Study notes on a nanobody against an SH3 domain-containing protein

Target, an SH3 domain-containing protein from Actinomycetes (possibly one domain of it): MVTAAAAVLVGAPTASAYGPSYCNSSTCDLSVSPSTGGIYFEMPRYTAVSMICWTDNQWYDGTNRWFKVNTVYGQGYMIANQVSNQTRVGHC
Starting nanobody, the first baseline: QVKLEESGGGLVQAGGSLRLSCAASGRTSSIKTVGWFRQTPGKERELVAAIKWINGEAHYADSVKGRFTISRDNAKSTVYLQMNSLKPEDTAVYYCAAQLYGSQHPYWGPGTQVTVSS

Predicted complex (target, then binder):
């Protein structure tokens, strides 16, 4: 259920369908694959993301760890260093 | 501002093919990347393919590699998704989205339904 669209309530809280992790970088890259070549979208800082699984692939920004994530912008991959408040997930 | 409109969806038998079009209008010279997403009810939008506007470099989700091809025609400001070897699990509403240089959010089309019957 989309939180802003529920709106029987005036000023209803916008509960994020995503999280508890979030993007914490000045630019947060959402990629089609666990590589920089697949980056298609730069998400705003503090965008909530739900971590699904991890995989190691291309080194970027000091790590080779990528997370598959769900976001309001869709499902894709993020380099681990851009994700704060990480949760424990299994291997993709 | 950019406006996107998808077309080409419909009903097709498994094993068949469809070609989706995403026509862009407005400030199309500012487009950086166009992606195709799909969504079934109750699930998150899934990125299936993306293309870089300037050089045509294409990338695909594993679930569609070898079956789907994304392409562009910059003169017509249109992006295509050729979908071959379609399977019932490809049934979804397909959306195109464009990210513009300097924009913090993508512009979305209204979507087109693709239904693959067995």
């Amino acid at each position: 259920m989309v939180t802003a669209a529920a709106a029987v309530l005036v000023g209803a809280p916008t509960a994020s369908a995503y999280g508890p992790s979030y993007c914490n970088s000045s630019t947060c890259d959402l990629s089609v694959s666990p590589s920089t070549g697949g980056i298609y979208f730069e998400m705003p800082r503090y965008t909530a993301v739900s971590m699904i699984c991890w995989t190691d692939n291309q080194w970027y920004d000091g790590t080779n760890r990528w997370f598959k994530v769900n976001t309001v912008y869709g499902q894709g991959y993020m380099i681990a260093n851009q994700v704060s408040n990480q949760t424990r997930v299994g291997h993709c | 501002q950019v406006k996107l409109e998808e077309s080409g969806g419909g009903l097709v038998q498994a094993g068949g093919s469809l070609r989706l079009s995403c026509a862009a209008s407005g400030r199309t010279s500012s487009i950086k990347t166009v992606g195709w997403f799909r969504q079934t009810p109750g699930k998150e939008r899934e990125l299936v393919a993306a293309i870089k506007w300037i050089n045509g470099e294409a990338h695909y989700a594993d679930s569609v590699k070898g079956r789907f091809t994304i392409s562009r025609d910059n003169a017509k400001s249109t992006v295509y998704l050729q979908m071959n070897s379609l399977k019932p699990e490809d049934t979804a509403v397909y959306y195109c989205a464009a990210q513009l240089y300097g924009s913090q959010h993508p512009y979305w089309g209204p979507g087109t339904q693709v239904t693959v019957s067995s």
Every structure and every binding outcome here is computed, not measured, so read each effect as a prediction.

Q: Q104 sits in CDR3 of the binder. Classify the predicted effect of Q104→L on binding to the target as increased, decreased, or unchanged.

A: Increased, and by a large margin. In the starting design, Q104 rests against the target's P44. L104 keeps that contact and adds T27 and E42, all three on target strands. Elsewhere, the binder's P106 loses its contact with F41. A likely reason for the gain is that leucine is greasy where glutamine is polar, which suits a surface patch that includes a proline. Q104→L is carried forward into the baseline.

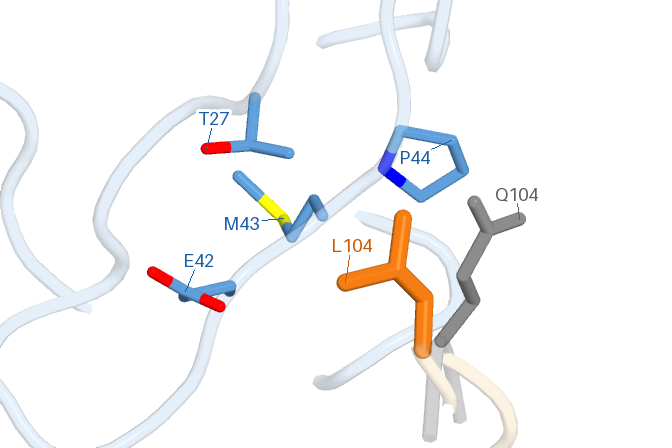
Close-up of Q104→L, with the old side chain in gray, the new one in orange and target residues T27, E42, M43 and P44 in blue. In every panel, a dashed line is a polar contact in that particular model; some don't hold up in repeat predictions, and the text doesn't count them.

Q: Might the L104→D variant be expected to bind the target more poorly?

A: Yes, much poorer binding is expected. The baseline's L104 lies against T27, E42 and P44. D104 gives up all of these, and its backbone instead hydrogen-bonds to the target's Y73. The whole binder also shifts in the model: F37 trades F41 for Y40, L47 gains Y40 and P106 gains F41. Aspartate is small and negatively charged, so it probably cannot replace leucine's greasy contact, least of all beside the acidic E42. The baseline keeps L104.

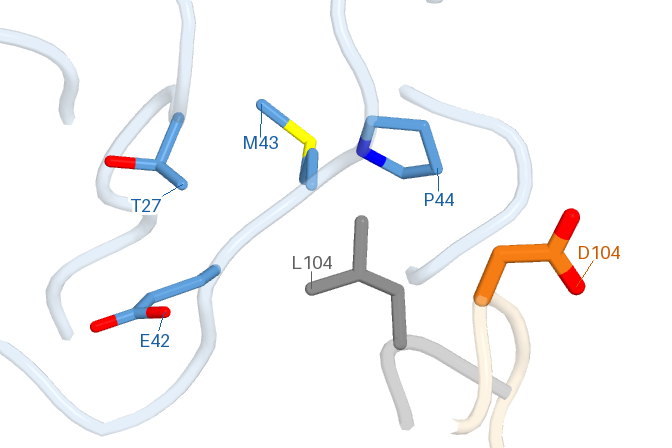
Close-up of L104→D with target residues T27, E42, M43 and P44.

Q: Thinking about K52→I, in CDR2, for the binder. Worth it?

A: Probably not; binding is predicted to fall, plainly though not drastically. K52 only grazes the target's I39, and I52 only grazes G37 instead. P106 even picks up a contact with F41. The mutation removes a positive charge and puts a greasy side chain at a spot where it finds little to lean on, which may contribute, but the contacts do not really explain the drop. K52 stays in the baseline.

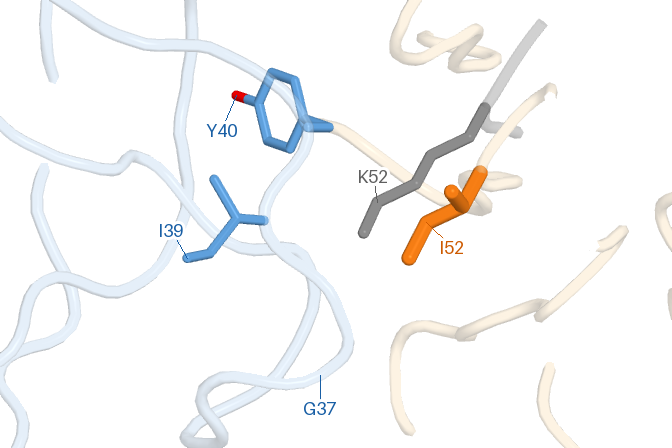
Close-up of K52→I with target residues G37, I39 and Y40.

Q: Is K52→F expected to be affinity-enhancing or affinity-reducing?

A: Expected to be strongly reducing. The larger aromatic ring gains nothing visible: F52 brushes I39 just as K52 does in the baseline. As with isoleucine, the lysine's charge is gone and no firm new contact replaces it. That is a possible reason for the loss, but nothing in the contacts shows why phenylalanine should fare so badly. The baseline is unchanged.

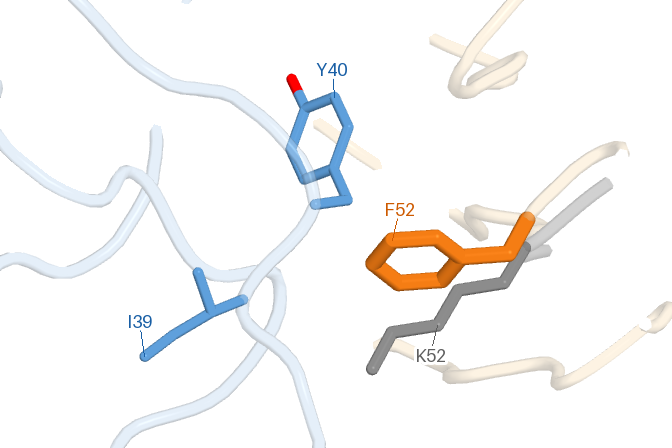
Close-up of K52→F with target residues I39 and Y40.

Q: Characterise the predicted effect of Q99→K, in CDR3, on binding to the target.

A: Unfavourable: binding is predicted to suffer badly. In the baseline, Q99 lies against F41 and E42, and its side chain hydrogen-bonds to the backbone of E42. With K99 the model finds no placement it can trust, so there are no new contacts to compare. The likely cost is the glutamine's uncharged amide group, which lysine lacks. Q99 is retained.

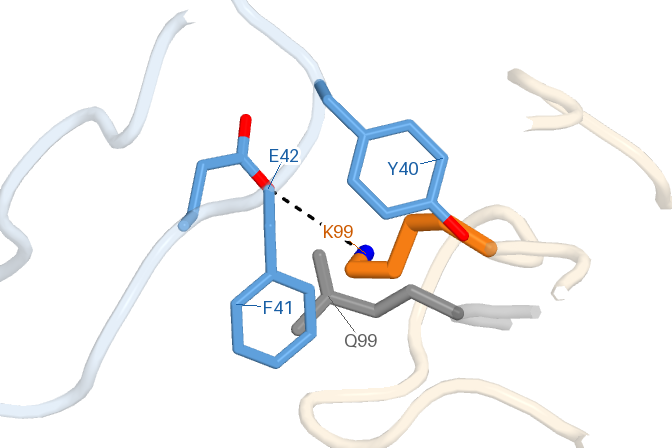
Close-up of Q99→K with target residues Y40, F41 and E42.

Q: Is A97→R, in CDR3, tolerated without predicted loss of affinity?

A: Yes, and predicted affinity even improves, by a large margin. A97 already touches the target's F41, and R97 touches the same residue. Arginine's side chain is much longer and can lie flat along an aromatic ring, so it probably covers more of F41 than alanine's single methyl group. The backbone of A58, in CDR2, also gains a hydrogen bond to Y40. A97→R joins L104 in the baseline.

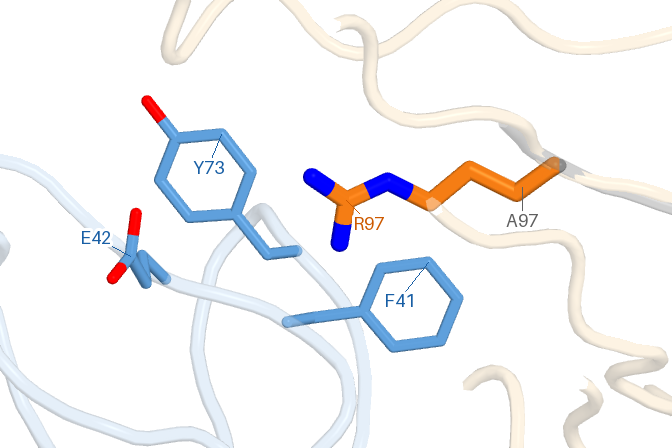
Close-up of A97→R with target residues F41, E42 and Y73.

Q: Classify the predicted effect of I51→N, in CDR2, on binding to the target as increased, decreased, or unchanged.

A: Decreased, and by a large margin. I51 makes only marginal contact with Y40 in the baseline, so little direct contact is at stake. Even so, the model cannot place the N51 variant reliably. Asparagine is polar where isoleucine is greasy, and the harm may come from poorer support for the binder's own loop more than from a lost target contact. The baseline keeps I51.

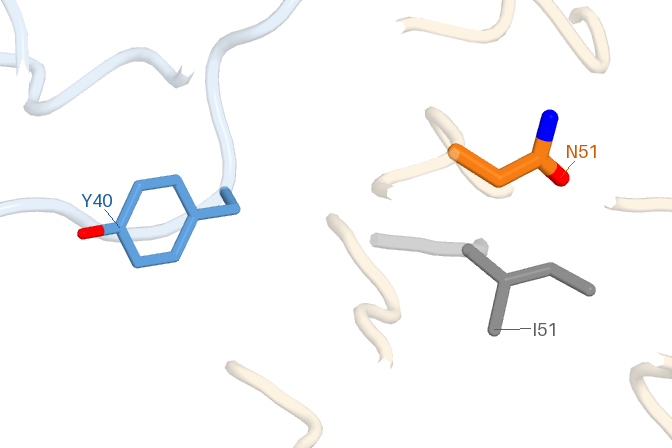
Close-up of I51→N with target residue Y40.

Q: Might the V34→E variant, changed in CDR1, be expected to bind the target more poorly?

A: Yes, far poorer binding is expected. V34 is another residue at the margin, just reaching F41. Glutamate swaps a compact greasy side chain for a longer, negatively charged one, and the model no longer offers a dependable pose. A charge with no evident partner near an aromatic residue is a plausible cause. V34 remains.

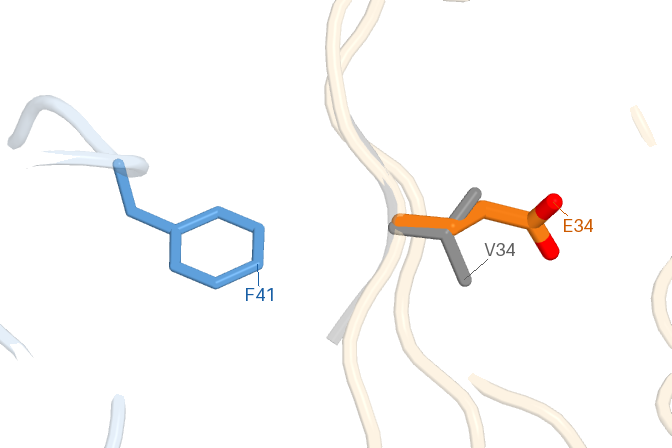
Close-up of V34→E, the variant laid onto the earlier design's pose, with target residue F41.

Q: Thinking about A58→V, in CDR2, for the binder. Worth it?

A: Probably not; binding is predicted to fall sharply. In the baseline, the backbone of A58 hydrogen-bonds to Y40. V58 holds no lasting contact with the target, and its neighbours lose out too: K52 comes away from Y40, the backbone of E57 drops its hydrogen bond to Y40, and H59 loses one to S33. Valine is bulkier than alanine, and that extra size may push this stretch away from the target. A58 stays.

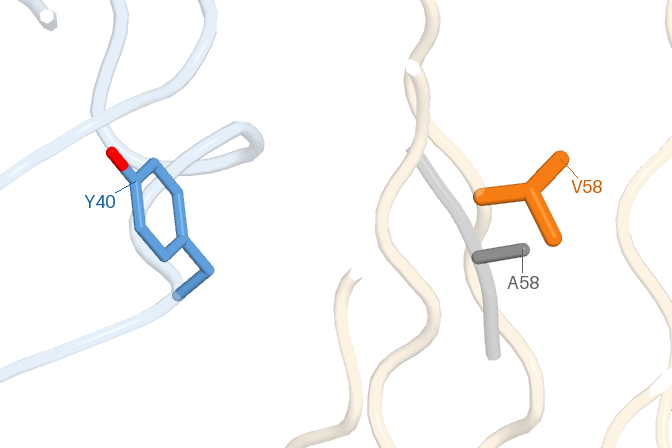
Close-up of A58→V with target residue Y40.

Q: Is H59→F, in CDR2, expected to be affinity-enhancing or affinity-reducing?

A: Expected to be strongly reducing. H59 is a busy residue in the baseline. It lies against V32, G37, G38 and Y40, hydrogen-bonds to S33, and uses its side chain to hydrogen-bond to the backbone of G37. Phenylalanine is also a flat aromatic ring, but its side chain cannot hydrogen-bond in this way, which probably accounts for much of the loss. No reliable pose emerges for F59, and H59 is kept.

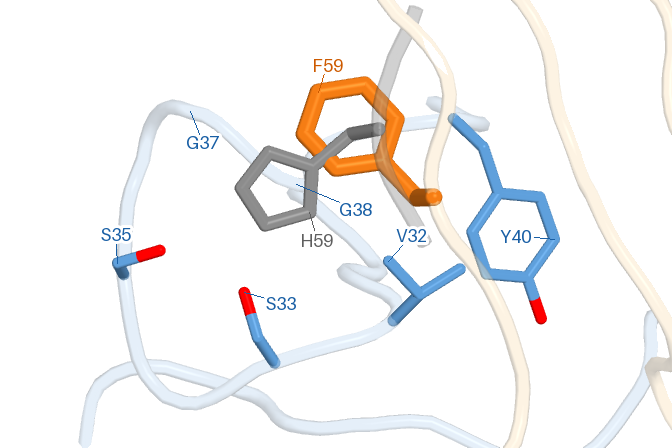
Close-up of H59→F with target residues V32, S33, S35, G37, G38 and Y40.

Q: Characterise the predicted effect of L104→F, in CDR3, on binding to the target.

A: Favourable: binding is predicted to improve, a clear gain though not a dramatic one. L104 touches T27, E42 and P44; F104 keeps all three and adds M43. Nearby, Q99 gains contact with E42, while H59 loses V32. The larger, still greasy ring probably covers more of this patch than leucine does. The baseline now carries F104 alongside R97.

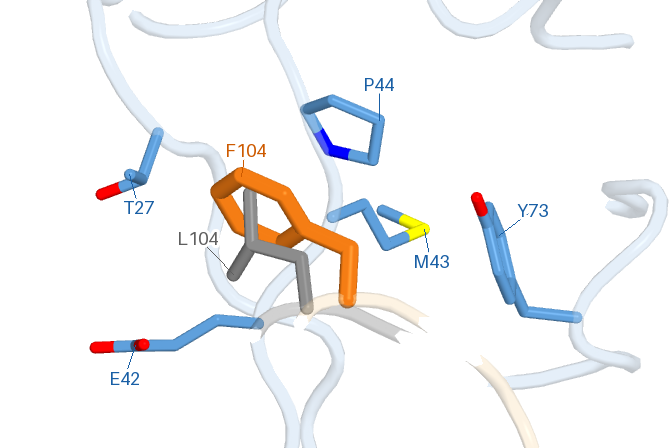
Close-up of L104→F with target residues T27, E42, M43, P44 and Y73.

Q: Is Q99→I tolerated without predicted loss of affinity?

A: No, much affinity is predicted to be lost. Q99 still sits against F41 and E42, with its side chain hydrogen-bonded to the backbone of E42. Isoleucine could in principle touch F41, but it has no polar group to make that hydrogen bond. Lysine, tried here earlier, also lacks the glutamine's amide. Once more the model settles on no credible pose, and Q99 stays.

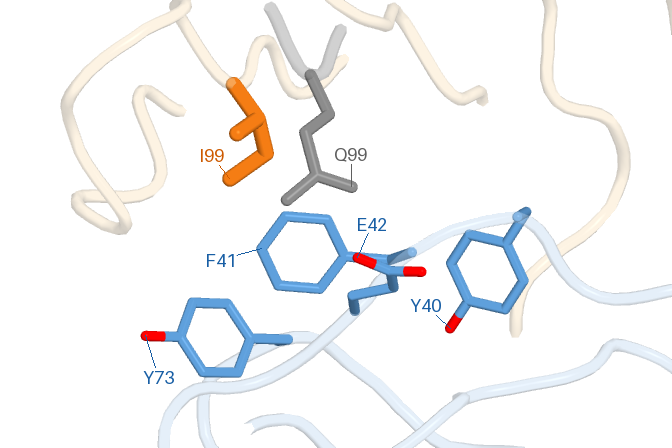
Close-up of Q99→I with target residues Y40, F41, E42 and Y73.

Q: Classify the predicted effect of A50→I, in CDR2, on binding to the target as increased, decreased, or unchanged.

A: Decreased, and heavily. A50 rests against Y40 in the baseline. Isoleucine is just as greasy but considerably larger, so the likeliest problem is bulk: there may be no room for it between binder and target. The model gives I50 no position worth interpreting, so that remains a guess. The baseline keeps A50.

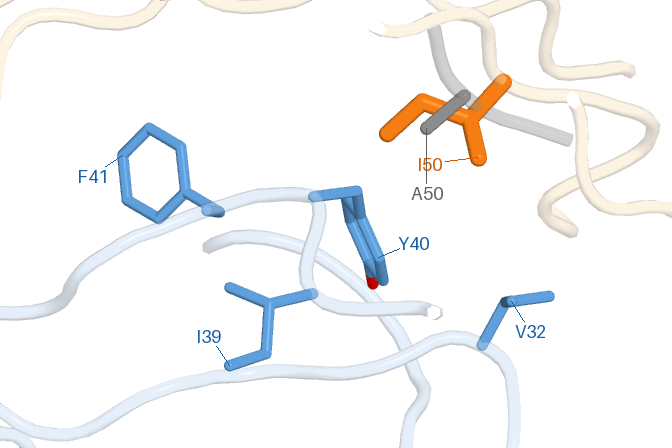
Close-up of A50→I with target residues V32, I39, Y40 and F41.

Q: Might the E57→Y variant, changed in CDR2, be expected to bind the target more poorly?

A: Yes, much poorer binding is expected. E57 meets the target through its backbone, which hydrogen-bonds to Y40. Changing the side chain does not remove that backbone group, so the contacts alone do not explain the fall. Tyrosine's bulk may disturb the loop, but with no trustworthy pose for Y57 this cannot be checked. E57 remains.

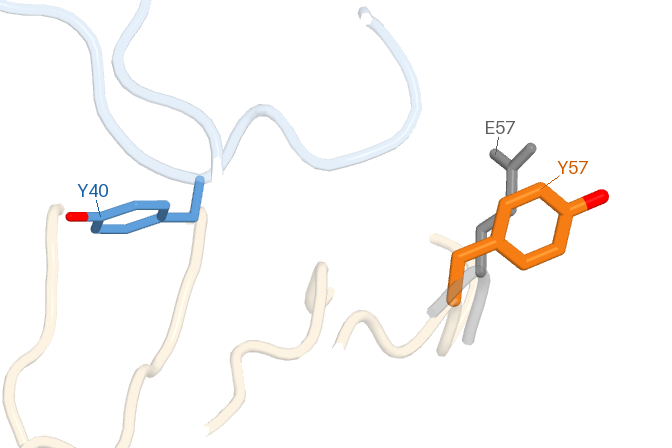
Close-up of E57→Y with target residue Y40.

Q: Thinking about I51→L, in CDR2, for the binder. Worth it?

A: Not for binding; no real change is predicted. L51 skims Y40 just as I51 does, while H59 gains contact with V32. Leucine and isoleucine are alike in size and greasiness, which fits the flat result and contrasts with polar asparagine at the same position. The baseline keeps I51.

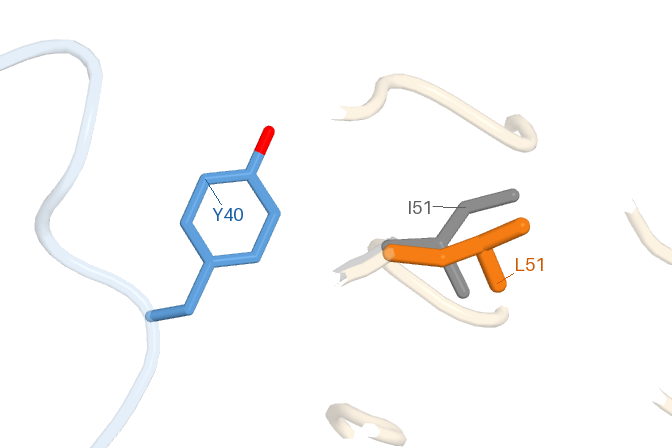
Close-up of I51→L with target residue Y40.

Q: Is T33→P, in CDR1, expected to be affinity-enhancing or affinity-reducing?

A: Expected to be strongly reducing. T33 lies against Y40 and F41, and its side chain hydrogen-bonds to the backbone of Y40. Proline has no hydroxyl group, so that bond cannot form, a probable part of the loss. The model does not place P33 with any certainty. T33 is retained.

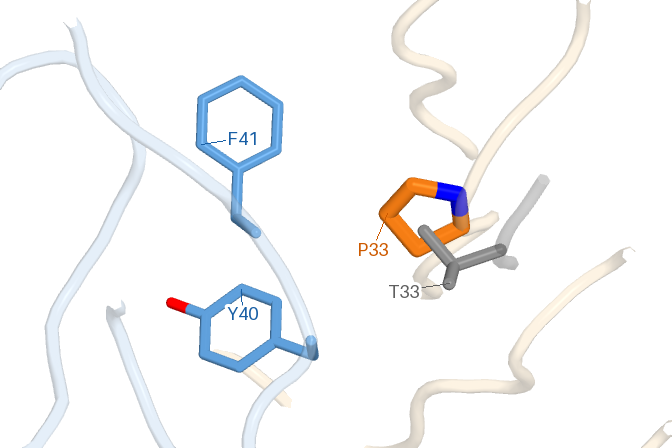
Close-up of T33→P with target residues Y40 and F41.

Q: Characterise the predicted effect of I51→W on binding to the target.

A: Neutral: predicted binding is essentially unaltered. Despite its much larger ring system, W51 makes the same slight contact with Y40 as I51, and H59 again gains V32. Position 51 seems to accept greasy side chains of quite different sizes, perhaps because it lies at the edge of the contact. I51 stays in the baseline.

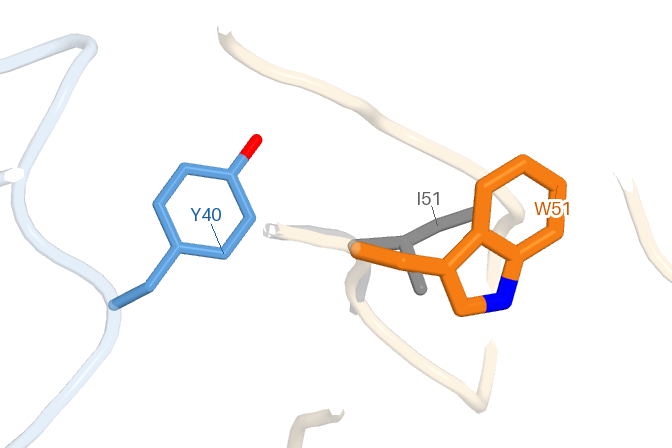
Close-up of I51→W with target residue Y40.

Q: Is F104→W, in CDR3, tolerated without predicted loss of affinity?

A: Yes, tolerated, with predicted affinity about the same. W104 touches the same residues as F104: T27, E42, M43 and P44. Both side chains are large, aromatic and greasy, so the extra size of tryptophan probably adds little once the patch is covered. The baseline keeps F104.

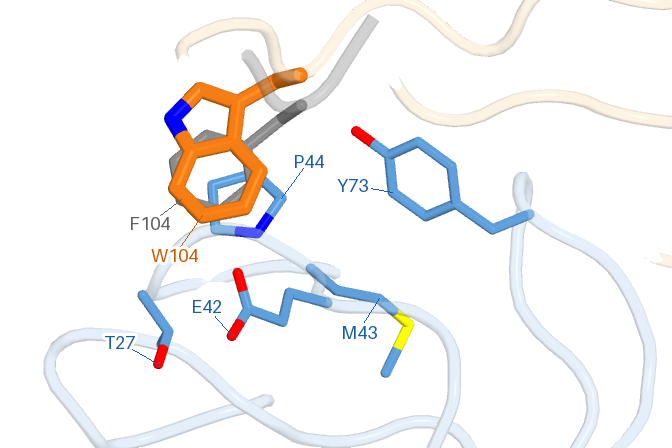
Close-up of F104→W with target residues T27, E42, M43, P44 and Y73.

The overall best is therefore the starting nanobody with A97→R/Q104→F, the second reached by way of leucine. It is predicted to bind far better than the start.

Best design: QVKLEESGGGLVQAGGSLRLSCAASGRTSSIKTVGWFRQTPGKERELVAAIKWINGEAHYADSVKGRFTISRDNAKSTVYLQMNSLKPEDTAVYYCRAQLYGSFHPYWGPGTQVTVSS

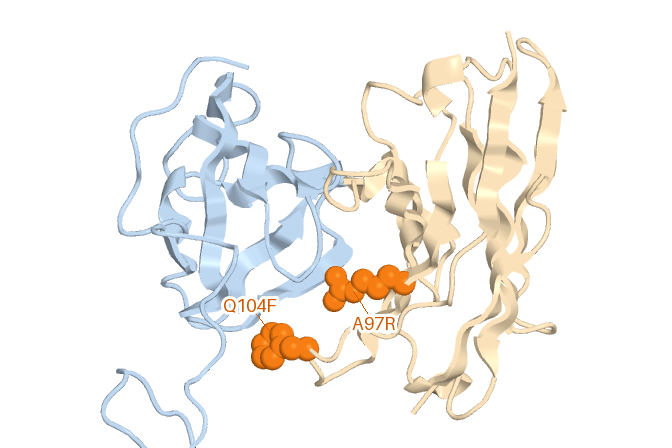
The whole final complex, with the target in pale blue, the binder in pale orange and the side chains that differ from the start as orange spheres.

What does this target want from a binder? The predictions favor a large, greasy side chain at 104, set against T27, E42, M43 and P44. Leucine far outdoes glutamine, phenylalanine improves on leucine, tryptophan matches phenylalanine, and aspartate fails. At 97, arginine against F41 is strongly favored over alanine, though no other replacement was tried.

Several positions appear to depend on side chains that can hydrogen-bond as well as touch. Q99 reaches the backbone of E42, T33 the backbone of Y40, and H59 the backbone of G37. Every replacement tried at these positions is predicted to be far worse, so they are best left alone.

Around Y40, small residues look safest at 50 and 58, although only one larger side chain was tested at each. Position 51 accepts leucine or tryptophan but not asparagine, so it should stay greasy. Lysine is preferred at 52 over isoleucine or phenylalanine, and glutamate at 57 over tyrosine, for reasons the contacts leave unclear. At 34, an acidic side chain is best avoided.

K32, which forms a salt bridge with E42, and E44, which hydrogen-bonds to Y18, also belong to the modelled interface. Neither was varied, so their importance is presumed, not tested.